Antibody variants against a Mesorhizobium DUF695 protein

The target is a DUF695 domain-containing protein from an unclassified Mesorhizobium bacterium.

Target sequence: MEQAVIVYLLLSGDRFGTPQERQSIQVLEDQLHQAVSDAGVGEFDGDEFGGGRCTLYLYGPDAEKLFIAIEPVLKSSSAAVGGYVIKRFGAATDPNAKEVRVSWQTGLTSH

The site spans strands, loops and helices. It offers nonpolar side chains at L10, V81 and I86, small residues at G51, S76 to S78 and G82, and charged groups at E21, R53, E99 and R101.

The binder is an antibody Fv, and its starting sequences are: VH: QVQLVQSGAEVKKPGSSVKVSCKASGGTFDDHFISWVRQAPGQGLEYLGWIYPSFDVAKYNEKFKGRVTITADKSTSTAYMELSSLRSEDTAVYYCARNKDDDSSYGSLYYWGQGTMVTVSS VL: DVVMTQSPLSLPVTLGQPASISCRSSQSLQDPFGINHLYWFQQRPGQSPRRLIYKASNRDSGVPDRFSGSGSGTDFTLKISRVEAEDVGVYYCMQDLEMPVTFGQGTKLEIK

In silico complex, binder last:
Amino acid sequence: MEQAVIVYLLLSGDRFGTPQERQSIQVLEDQLHQAVSDAGVGEFDGDEFGGGRCTLYLYGPDAEKLFIAIEPVLKSSSAAVGGYVIKRFGAATDPNAKEVRVSWQTGLTSH
Amino acid sequence: QVQLVQSGAEVKKPGSSVKVSCKASGGTFDDHFISWVRQAPGQGLEYLGWIYPSFDVAKYNEKFKGRVTITADKSTSTAYMELSSLRSEDTAVYYCARNKDDDSSYGSLYYWGQGTMVTVSS
Amino acid sequence: DVVMTQSPLSLPVTLGQPASISCRSSQSLQDPFGINHLYWFQQRPGQSPRRLIYKASNRDSGVPDRFSGSGSGTDFTLKISRVEAEDVGVYYCMQDLEMPVTFGQGTKLEIK
Repeated sequence: MEQAVIVYLLLSGDRFGTPQERQSIQVLEDQLHQAVSDAGVGEFDGDEFGGGRCTLYLYGPDAEKLFIAIEPVLKSSSAAVGGYVIKRFGAATDPNAKEVRVSWQTGLTSH
Repeated sequence: QVQLVQSGAEVKKPGSSVKVSCKASGGTFDDHFISWVRQAPGQGLEYLGWIYPSFDVAKYNEKFKGRVTITADKSTSTAYMELSSLRSEDTAVYYCARNKDDDSSYGSLYYWGQGTMVTVSS
Repeated sequence: DVVMTQSPLSLPVTLGQPASISCRSSQSLQDPFGINHLYWFQQRPGQSPRRLIYKASNRDSGVPDRFSGSGSGTDFTLKISRVEAEDVGVYYCMQDLEMPVTFGQGTKLEIK
């Protein structure tokens, strides 16, 4: 059963973010892609901009292993400050899939 | 205990700038959100923005874009808010606030400074 | 910006009687996990704001249990079960789901 990690990033400026924010998010996306590829835990599937947030989608067989692989990247990224993560333990179409919110704590980053 | 102590009252002329300081003590500084909020006399609360000192990342209320700059000095555990091109409408008490330790979010305005009155008069 | 509308703006209350303050947001404050990003603050005359309630219904440590918060989505309420003289001040709701953080206009509670 496919699981997910959904990353919610905070934007400023208009609802699609500033040029600097969009560039920082692109760097983060590249790092997330590399991290899940290197660990063999899933894939980075894309982003969605709107409503003052950028949403990043990652999928794999185990949302906990996905999160463990990307947590260091998130904690070291200025783009992730003010954001949060949802771990989804089931398919998007499963109304009973457990979802766990992880509030982002950048102070625990191992730089 | 976490305390936020702000600089003293200021009287400024229109067109000038003001820089208010907020010194934190009694806890860690770098890995917290320091927010700035103002209150015009007899009015409600208005949010200016925040800084996260560890990454030197600040975000602002778009209403004040171009006029407000929020900075931090980690070596002195002090945050600063600078407001430029002052107008009479900027007359207000300016507060700094910090998140609660177990709630690392910019909206967790739990610890508050005593406020700094800034008066803009011609 | 998310608009926060409080009602009433002025609230005279008899000592010992209940008080109720309404806060409505222009959009849902509920996040994908069902958590409401709504806060209540008290500002006594001449003082800095003090947080009373976080995430709609959770009372901060040291806040008397006569204060309670409720509501979901766009409609929220702060209740004081039995008003005391020390409760005089202005009460603000606030949201932090969307930047910028926004506050309601304030409700001035007075003893009549």

Binder residues are marked heavy or light, and unmarked residues belong to the target. Numbering runs sequentially along each chain and follows no antibody scheme. Every structure and outcome here is a computed prediction, untested by experiment. Each trial modifies the current lead, the best design so far, and is compared with it.

Problem 1. What does heavy D31T, in CDR-H1, do to the starting design?

Solution. Computed binding stays about the same. Neither aspartate nor threonine keeps a steady hold on the target, which probably explains why the negative charge is dispensable. The starting design remains the current lead.

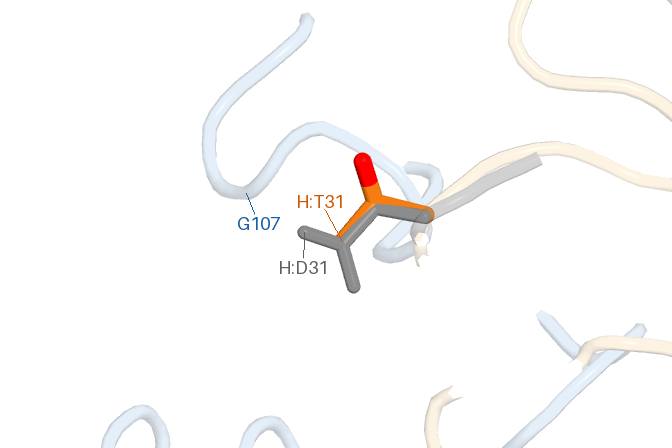
Heavy D31T near G107, with the old side chain in gray, the new one in orange and the target in blue. The close-ups each come from a single predicted structure, whose polar contacts are dashed; only those that persist from model to model count as bonds in the text.

Problem 2. Heavy Y52Q replaces a CDR-H2 tyrosine with glutamine. How does the variant fare?

Solution. It is predicted to bind more weakly and is set aside. The tyrosine rests against V81, and a flexible, polar glutamine may cover that nonpolar side chain less well than a flat ring. The variant cannot be placed reliably on the target, so its contacts are unknown.

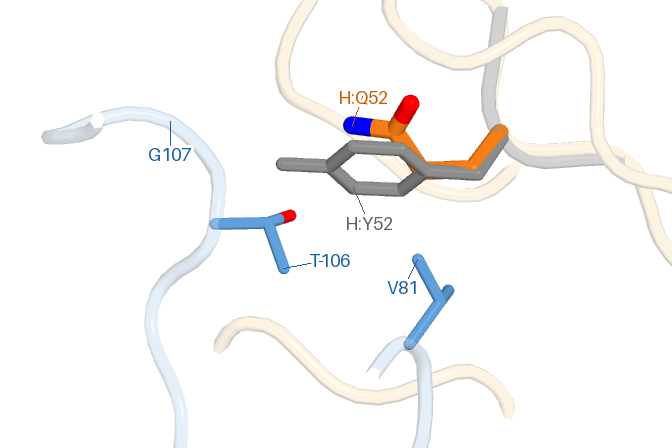
Heavy Y52Q overlaid on the earlier design's pose, with V81, T106 and G107.

Problem 3. Heavy T28D adds a negative charge to CDR-H1. What follows?

Solution. The predicted effect is neutral, and the mutation is not kept. The position makes no lasting contact before or after, so the new charge has no evident partner.

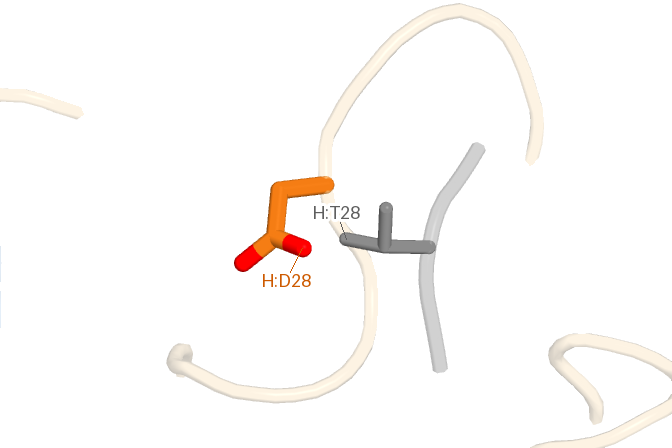
Heavy T28D, with no target residue close enough to draw.

Problem 4. This trial pairs heavy Y52V in CDR-H2 with light E98N in CDR-L3. What is their joint effect?

Solution. Computed binding goes down, and the current lead stands. Beforehand, heavy Y52 leans on V81 while light E98 only grazes G51; afterwards, the arrangement of the complex is uncertain. Valine may be too short to replace the ring, but the trial does not separate the two mutations.

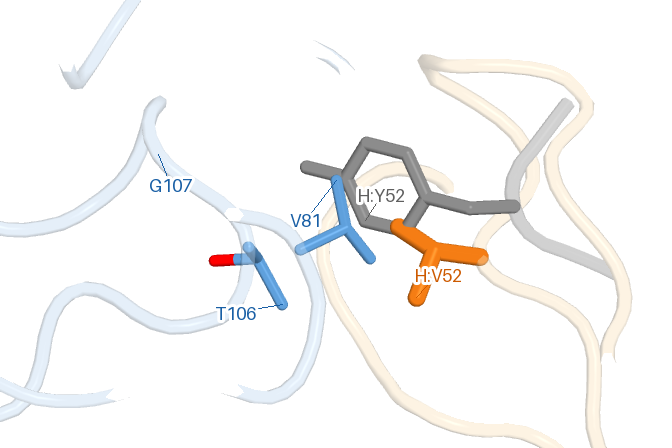
Heavy Y52V with V81, T106 and G107.

Problem 5. What happens when heavy D31T is combined with light D-for-H substitution H37D in CDR-L1?

Solution. The pair is predicted to leave binding about unchanged and is not carried forward. Heavy T31 just brushes Q105. Light H37 hydrogen-bonds to R101, and the aspartate forms a salt bridge instead. Nearby, light F33 leaves R101 and gains Y8, while light I35 meets R101. These exchanges may cancel out, and a salt bridge does not always repay the cost of drawing charges out of water.

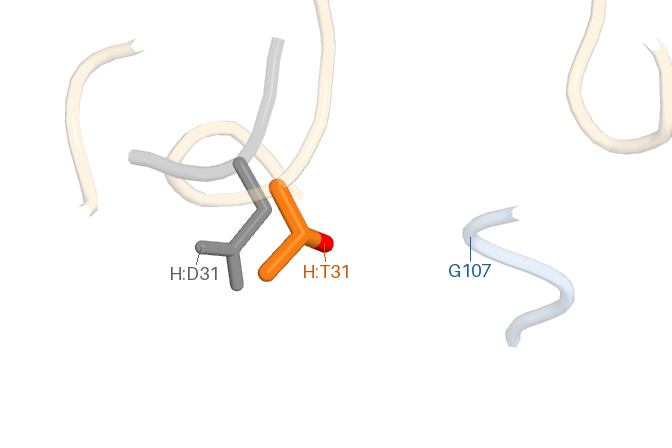
Heavy D31T beside G107.

Problem 6. Heavy Y52L puts leucine into CDR-H2. How does it compare with tyrosine?

Solution. Leucine is predicted to weaken binding greatly, so tyrosine stays. The ring's contact with V81 gives way to a complex with no dependable arrangement. Since leucine is nonpolar, hydrophobicity alone seems insufficient here.

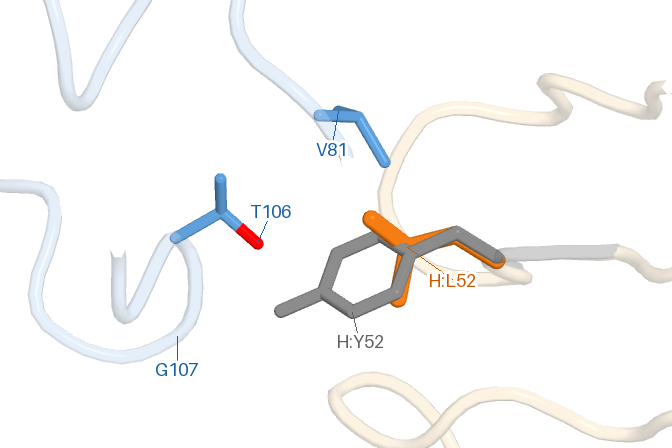
Heavy Y52L superimposed on the earlier design's pose, with V81, T106 and G107.

Problem 7. Heavy Y106W exchanges one aromatic residue for another in CDR-H3. What is the result?

Solution. The variant is predicted to bind more tightly and becomes the current lead. Tyrosine lies against L10, whereas tryptophan reaches both L10 and G82. Glycine leaves its backbone accessible, and the broader indole ring plausibly covers that surface better. Elsewhere, light M99 gains contact with S12, and light H37 loses its hydrogen bond to R101.

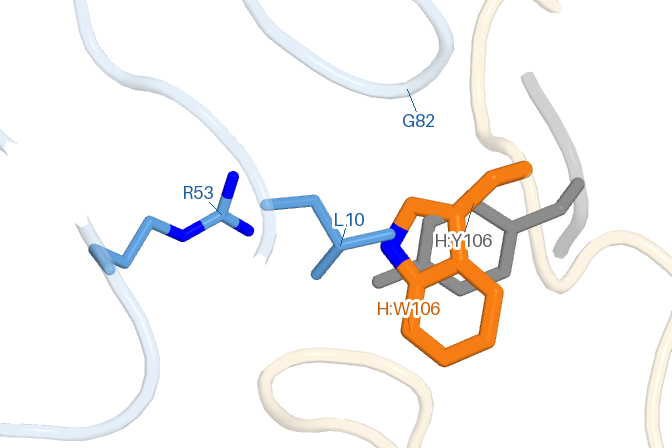
Heavy Y106W with L10, R53 and G82.

Problem 8. With heavy W106 in place, what does heavy F55T do in CDR-H2?

Solution. Computed binding falls sharply, and the mutation is dropped. Phenylalanine stretches across S76, S77, S78 and V81. A small threonine probably cannot span that surface, although the variant's position is too uncertain to tell what it touches.

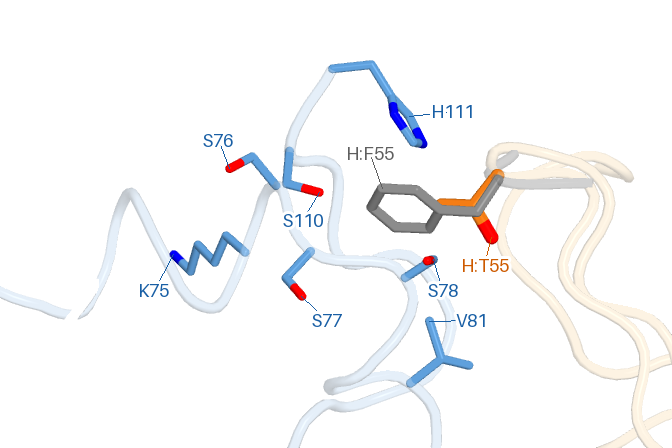
Heavy F55T laid onto the earlier design's pose, with target residues including S76, S77, S78 and V81.

Problem 9. How does the current lead respond to heavy Y52N, a short amide in CDR-H2?

Solution. The predicted effect is strongly negative, and tyrosine is retained. No trustworthy placement emerges for the variant. Asparagine can form hydrogen bonds but lacks the broad face that tyrosine presents to V81, a likely reason for the loss.

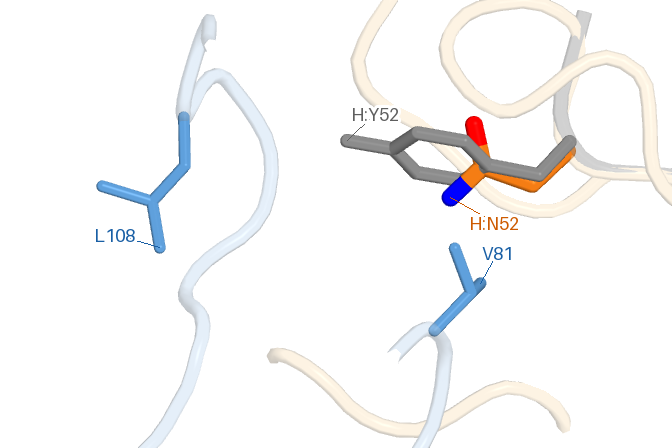
Heavy Y52N overlaid on the earlier design's pose, with V81 and L108.

Problem 10. Heavy F33T puts threonine in place of a CDR-H1 phenylalanine. What happens?

Solution. This variant is predicted to bind far more weakly and is discarded. Heavy F33 covers V81 and G82, while the threonine's contacts cannot be assigned. Removing the ring may open a gap in the aromatic cluster around this target loop.

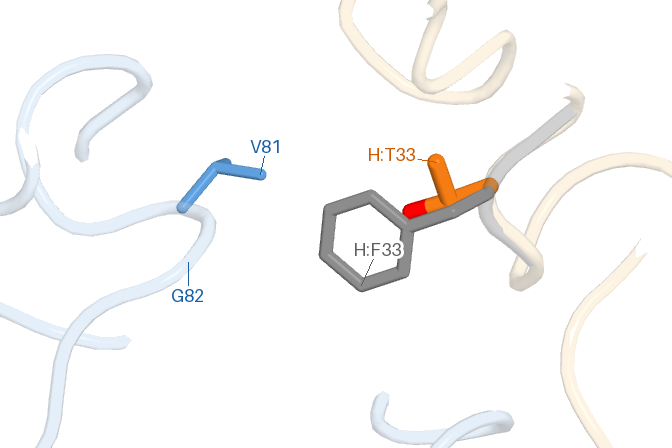
Heavy F33T set on the earlier design's pose, with V81 and G82.

Problem 11. Light F33V in CDR-L1 comes together with light E98Q in CDR-L3. How does the pair fare?

Solution. Computed binding goes up, and both mutations join heavy Y106W in the current lead. Valine keeps the phenylalanine's contacts with I86, E99 and R101, suggesting that this patch needs no ring. Light E98 only skims R15 and G51, whereas glutamine hydrogen-bonds to the G51 backbone; unlike a carboxylate, its amide can donate a hydrogen bond. Heavy K59 also gains L10 and light P32 gains Y84, while heavy V57 loses V81. Neither mutation can be credited alone.

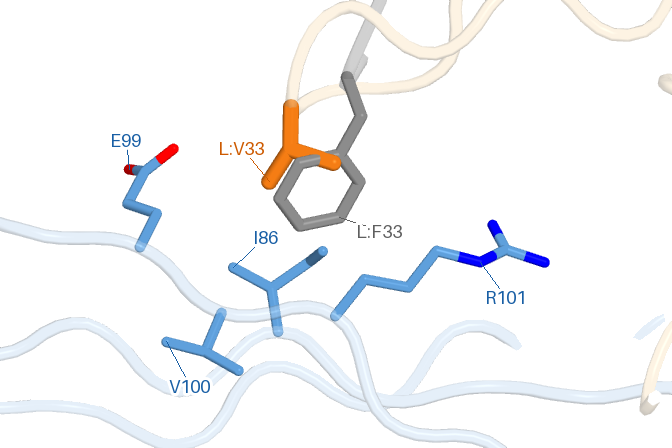
Light F33V with I86, E99, V100 and R101.

Problem 12. Heavy Y52S keeps a hydroxyl in CDR-H2 on a smaller side chain. What is the effect?

Solution. Serine is predicted to weaken binding and is not adopted. In the current lead, tyrosine touches V81 and Q105 and hydrogen-bonds to the Q105 backbone. Serine scarcely reaches V81. All the replacements tried suggest that the ring's shape and reach matter, though the contacts do not explain why leucine and asparagine cost the most.

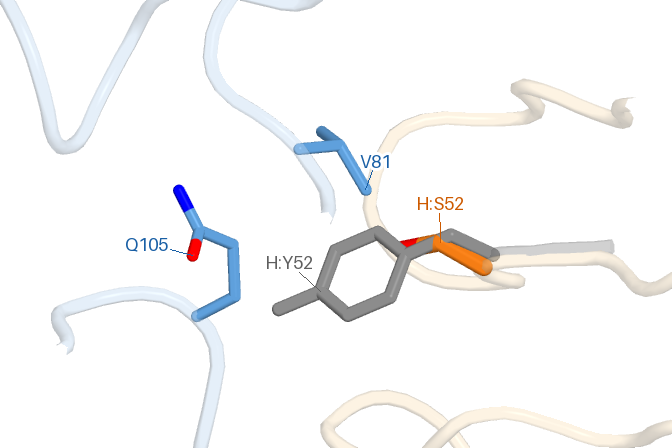
Heavy Y52S with V81 and Q105.

Problem 13. What comes of heavy K59T, which swaps a CDR-H2 lysine for threonine?

Solution. Computed binding drops steeply, so lysine stays. It lies along L10 and S12 and forms a salt bridge with E21, while threonine retains only S12. Light H37 regains its hydrogen bond to R101, and light P32 loses Y84. Lysine probably suits this spot because it combines a long nonpolar stem with a positive tip.

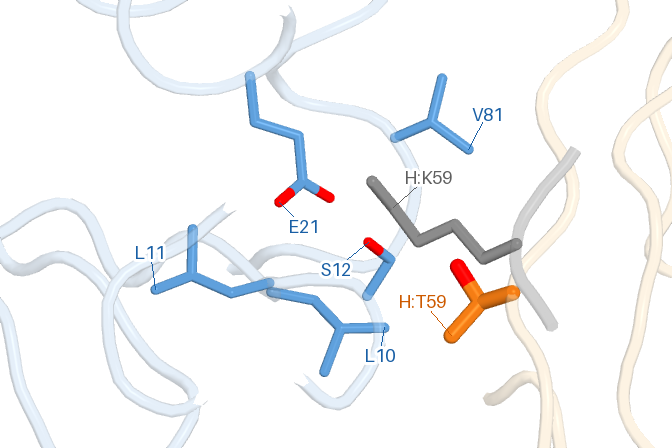
Heavy K59T with L10, L11, S12, E21 and V81.

Problem 14. This trial combines heavy F33M in CDR-H1 with light D31Y in CDR-L1. What is the outcome?

Solution. The predicted effect is large and negative, and neither mutation is kept. In the current lead, heavy F33 sits against V81, G82 and Q105, and light D31 forms a salt bridge with R101. The variant has no well-defined fit to the target. Losing the ring, the charge or both could be responsible.

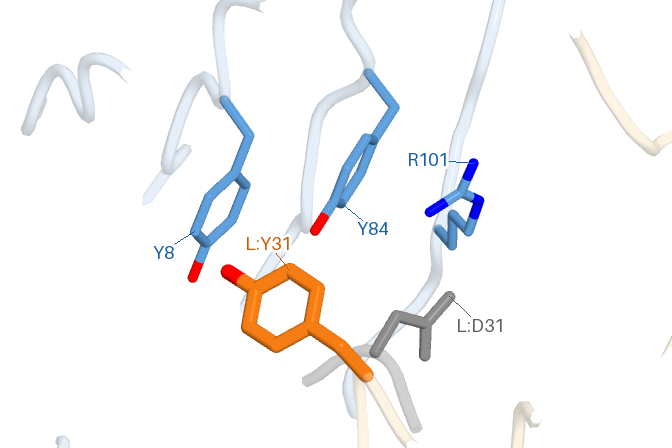
Light D31Y overlaid on the earlier design's pose, with Y8, Y84 and R101.

Problem 15. How do heavy K59A in CDR-H2 and heavy S104N in CDR-H3 act together?

Solution. They are predicted to weaken binding severely, leaving the current lead unchanged. Heavy S104 touches and hydrogen-bonds to S103, and heavy K59 engages L10, S12 and E21; the new contacts are unresolved. Alanine cannot form the salt bridge, and the heavy K59T result makes the missing lysine a plausible cause, but asparagine may contribute too.

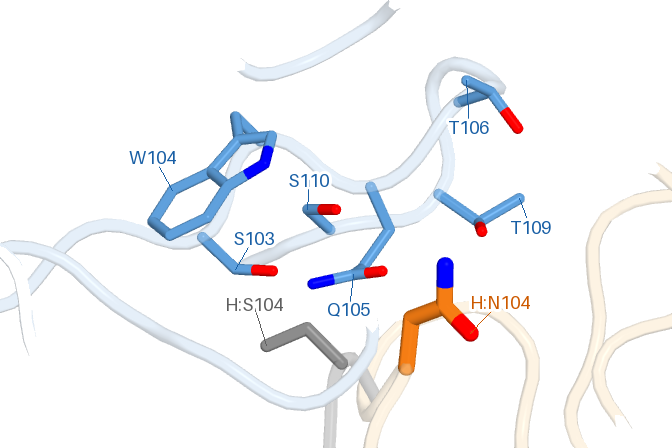
Heavy S104N with target residues including S103, W104, Q105 and T106.

Problem 16. Heavy S104D places aspartate in CDR-H3. What does it do?

Solution. The variant is predicted to bind more tightly and becomes the current lead. Serine's contacts with S103 are replaced by packing against T106 and a backbone hydrogen bond to R101. Light P32 gains I86 and light M99 gains L10, while light V33 loses E99. A negative charge may be welcome near R101, but no salt bridge from heavy D104 appears, so the benefit could also come from a shift in the loop.

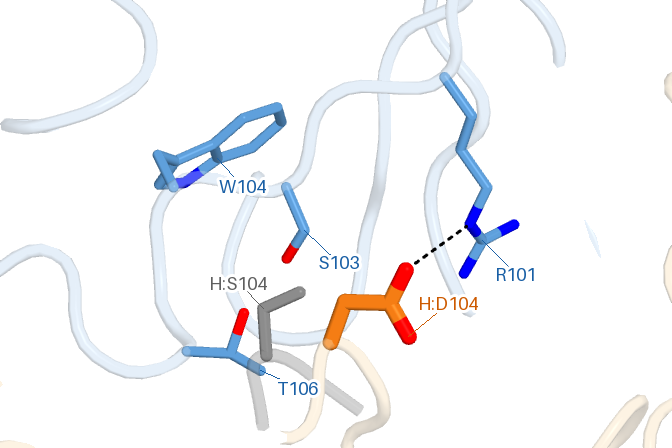
Heavy S104D with R101, S103, W104 and T106.

The best design overall carries heavy S104D, heavy Y106W, light F33V and light E98Q. It is predicted to bind far more tightly than the start, and its interface is modelled with confidence.

Final sequences: VH: QVQLVQSGAEVKKPGSSVKVSCKASGGTFDDHFISWVRQAPGQGLEYLGWIYPSFDVAKYNEKFKGRVTITADKSTSTAYMELSSLRSEDTAVYYCARNKDDDDSWGSLYYWGQGTMVTVSS VL: DVVMTQSPLSLPVTLGQPASISCRSSQSLQDPVGINHLYWFQQRPGQSPRRLIYKASNRDSGVPDRFSGSGSGTDFTLKISRVEAEDVGVYYCMQDLQMPVTFGQGTKLEIK

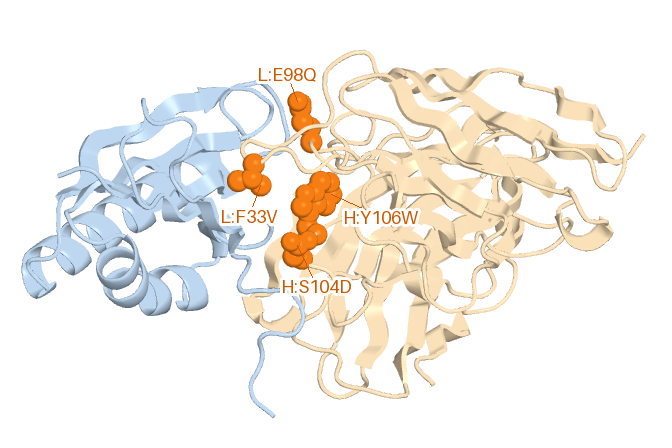
The whole final complex, with the target in pale blue, the binder in pale orange and side chains that differ from the start as orange spheres.

The predictions favor aromatic side chains around V81 and G82, supplied by heavy F33, W50, Y52, F55 and W106, although heavy W50 is never varied. Tryptophan is preferred to tyrosine at heavy 106, where it spans L10 and G82. They also favor a long, positive side chain at heavy 59 to reach E21, and aspartate at heavy 104 beside R101 and T106.

On the light chain, the favored design pairs light D31 with R101, hydrogen-bonds the light L97 backbone to R53, and sets light P32 and light M99 against the target near I86 and L10, respectively. A compact valine at light 33 and a glutamine at light 98 are supported as a pair. The changes tried at heavy 28, heavy 31 and light 37 offer no predicted gain. The main things to avoid are nonaromatic replacements at heavy 33, 52 and 55, and short, uncharged residues at heavy 59.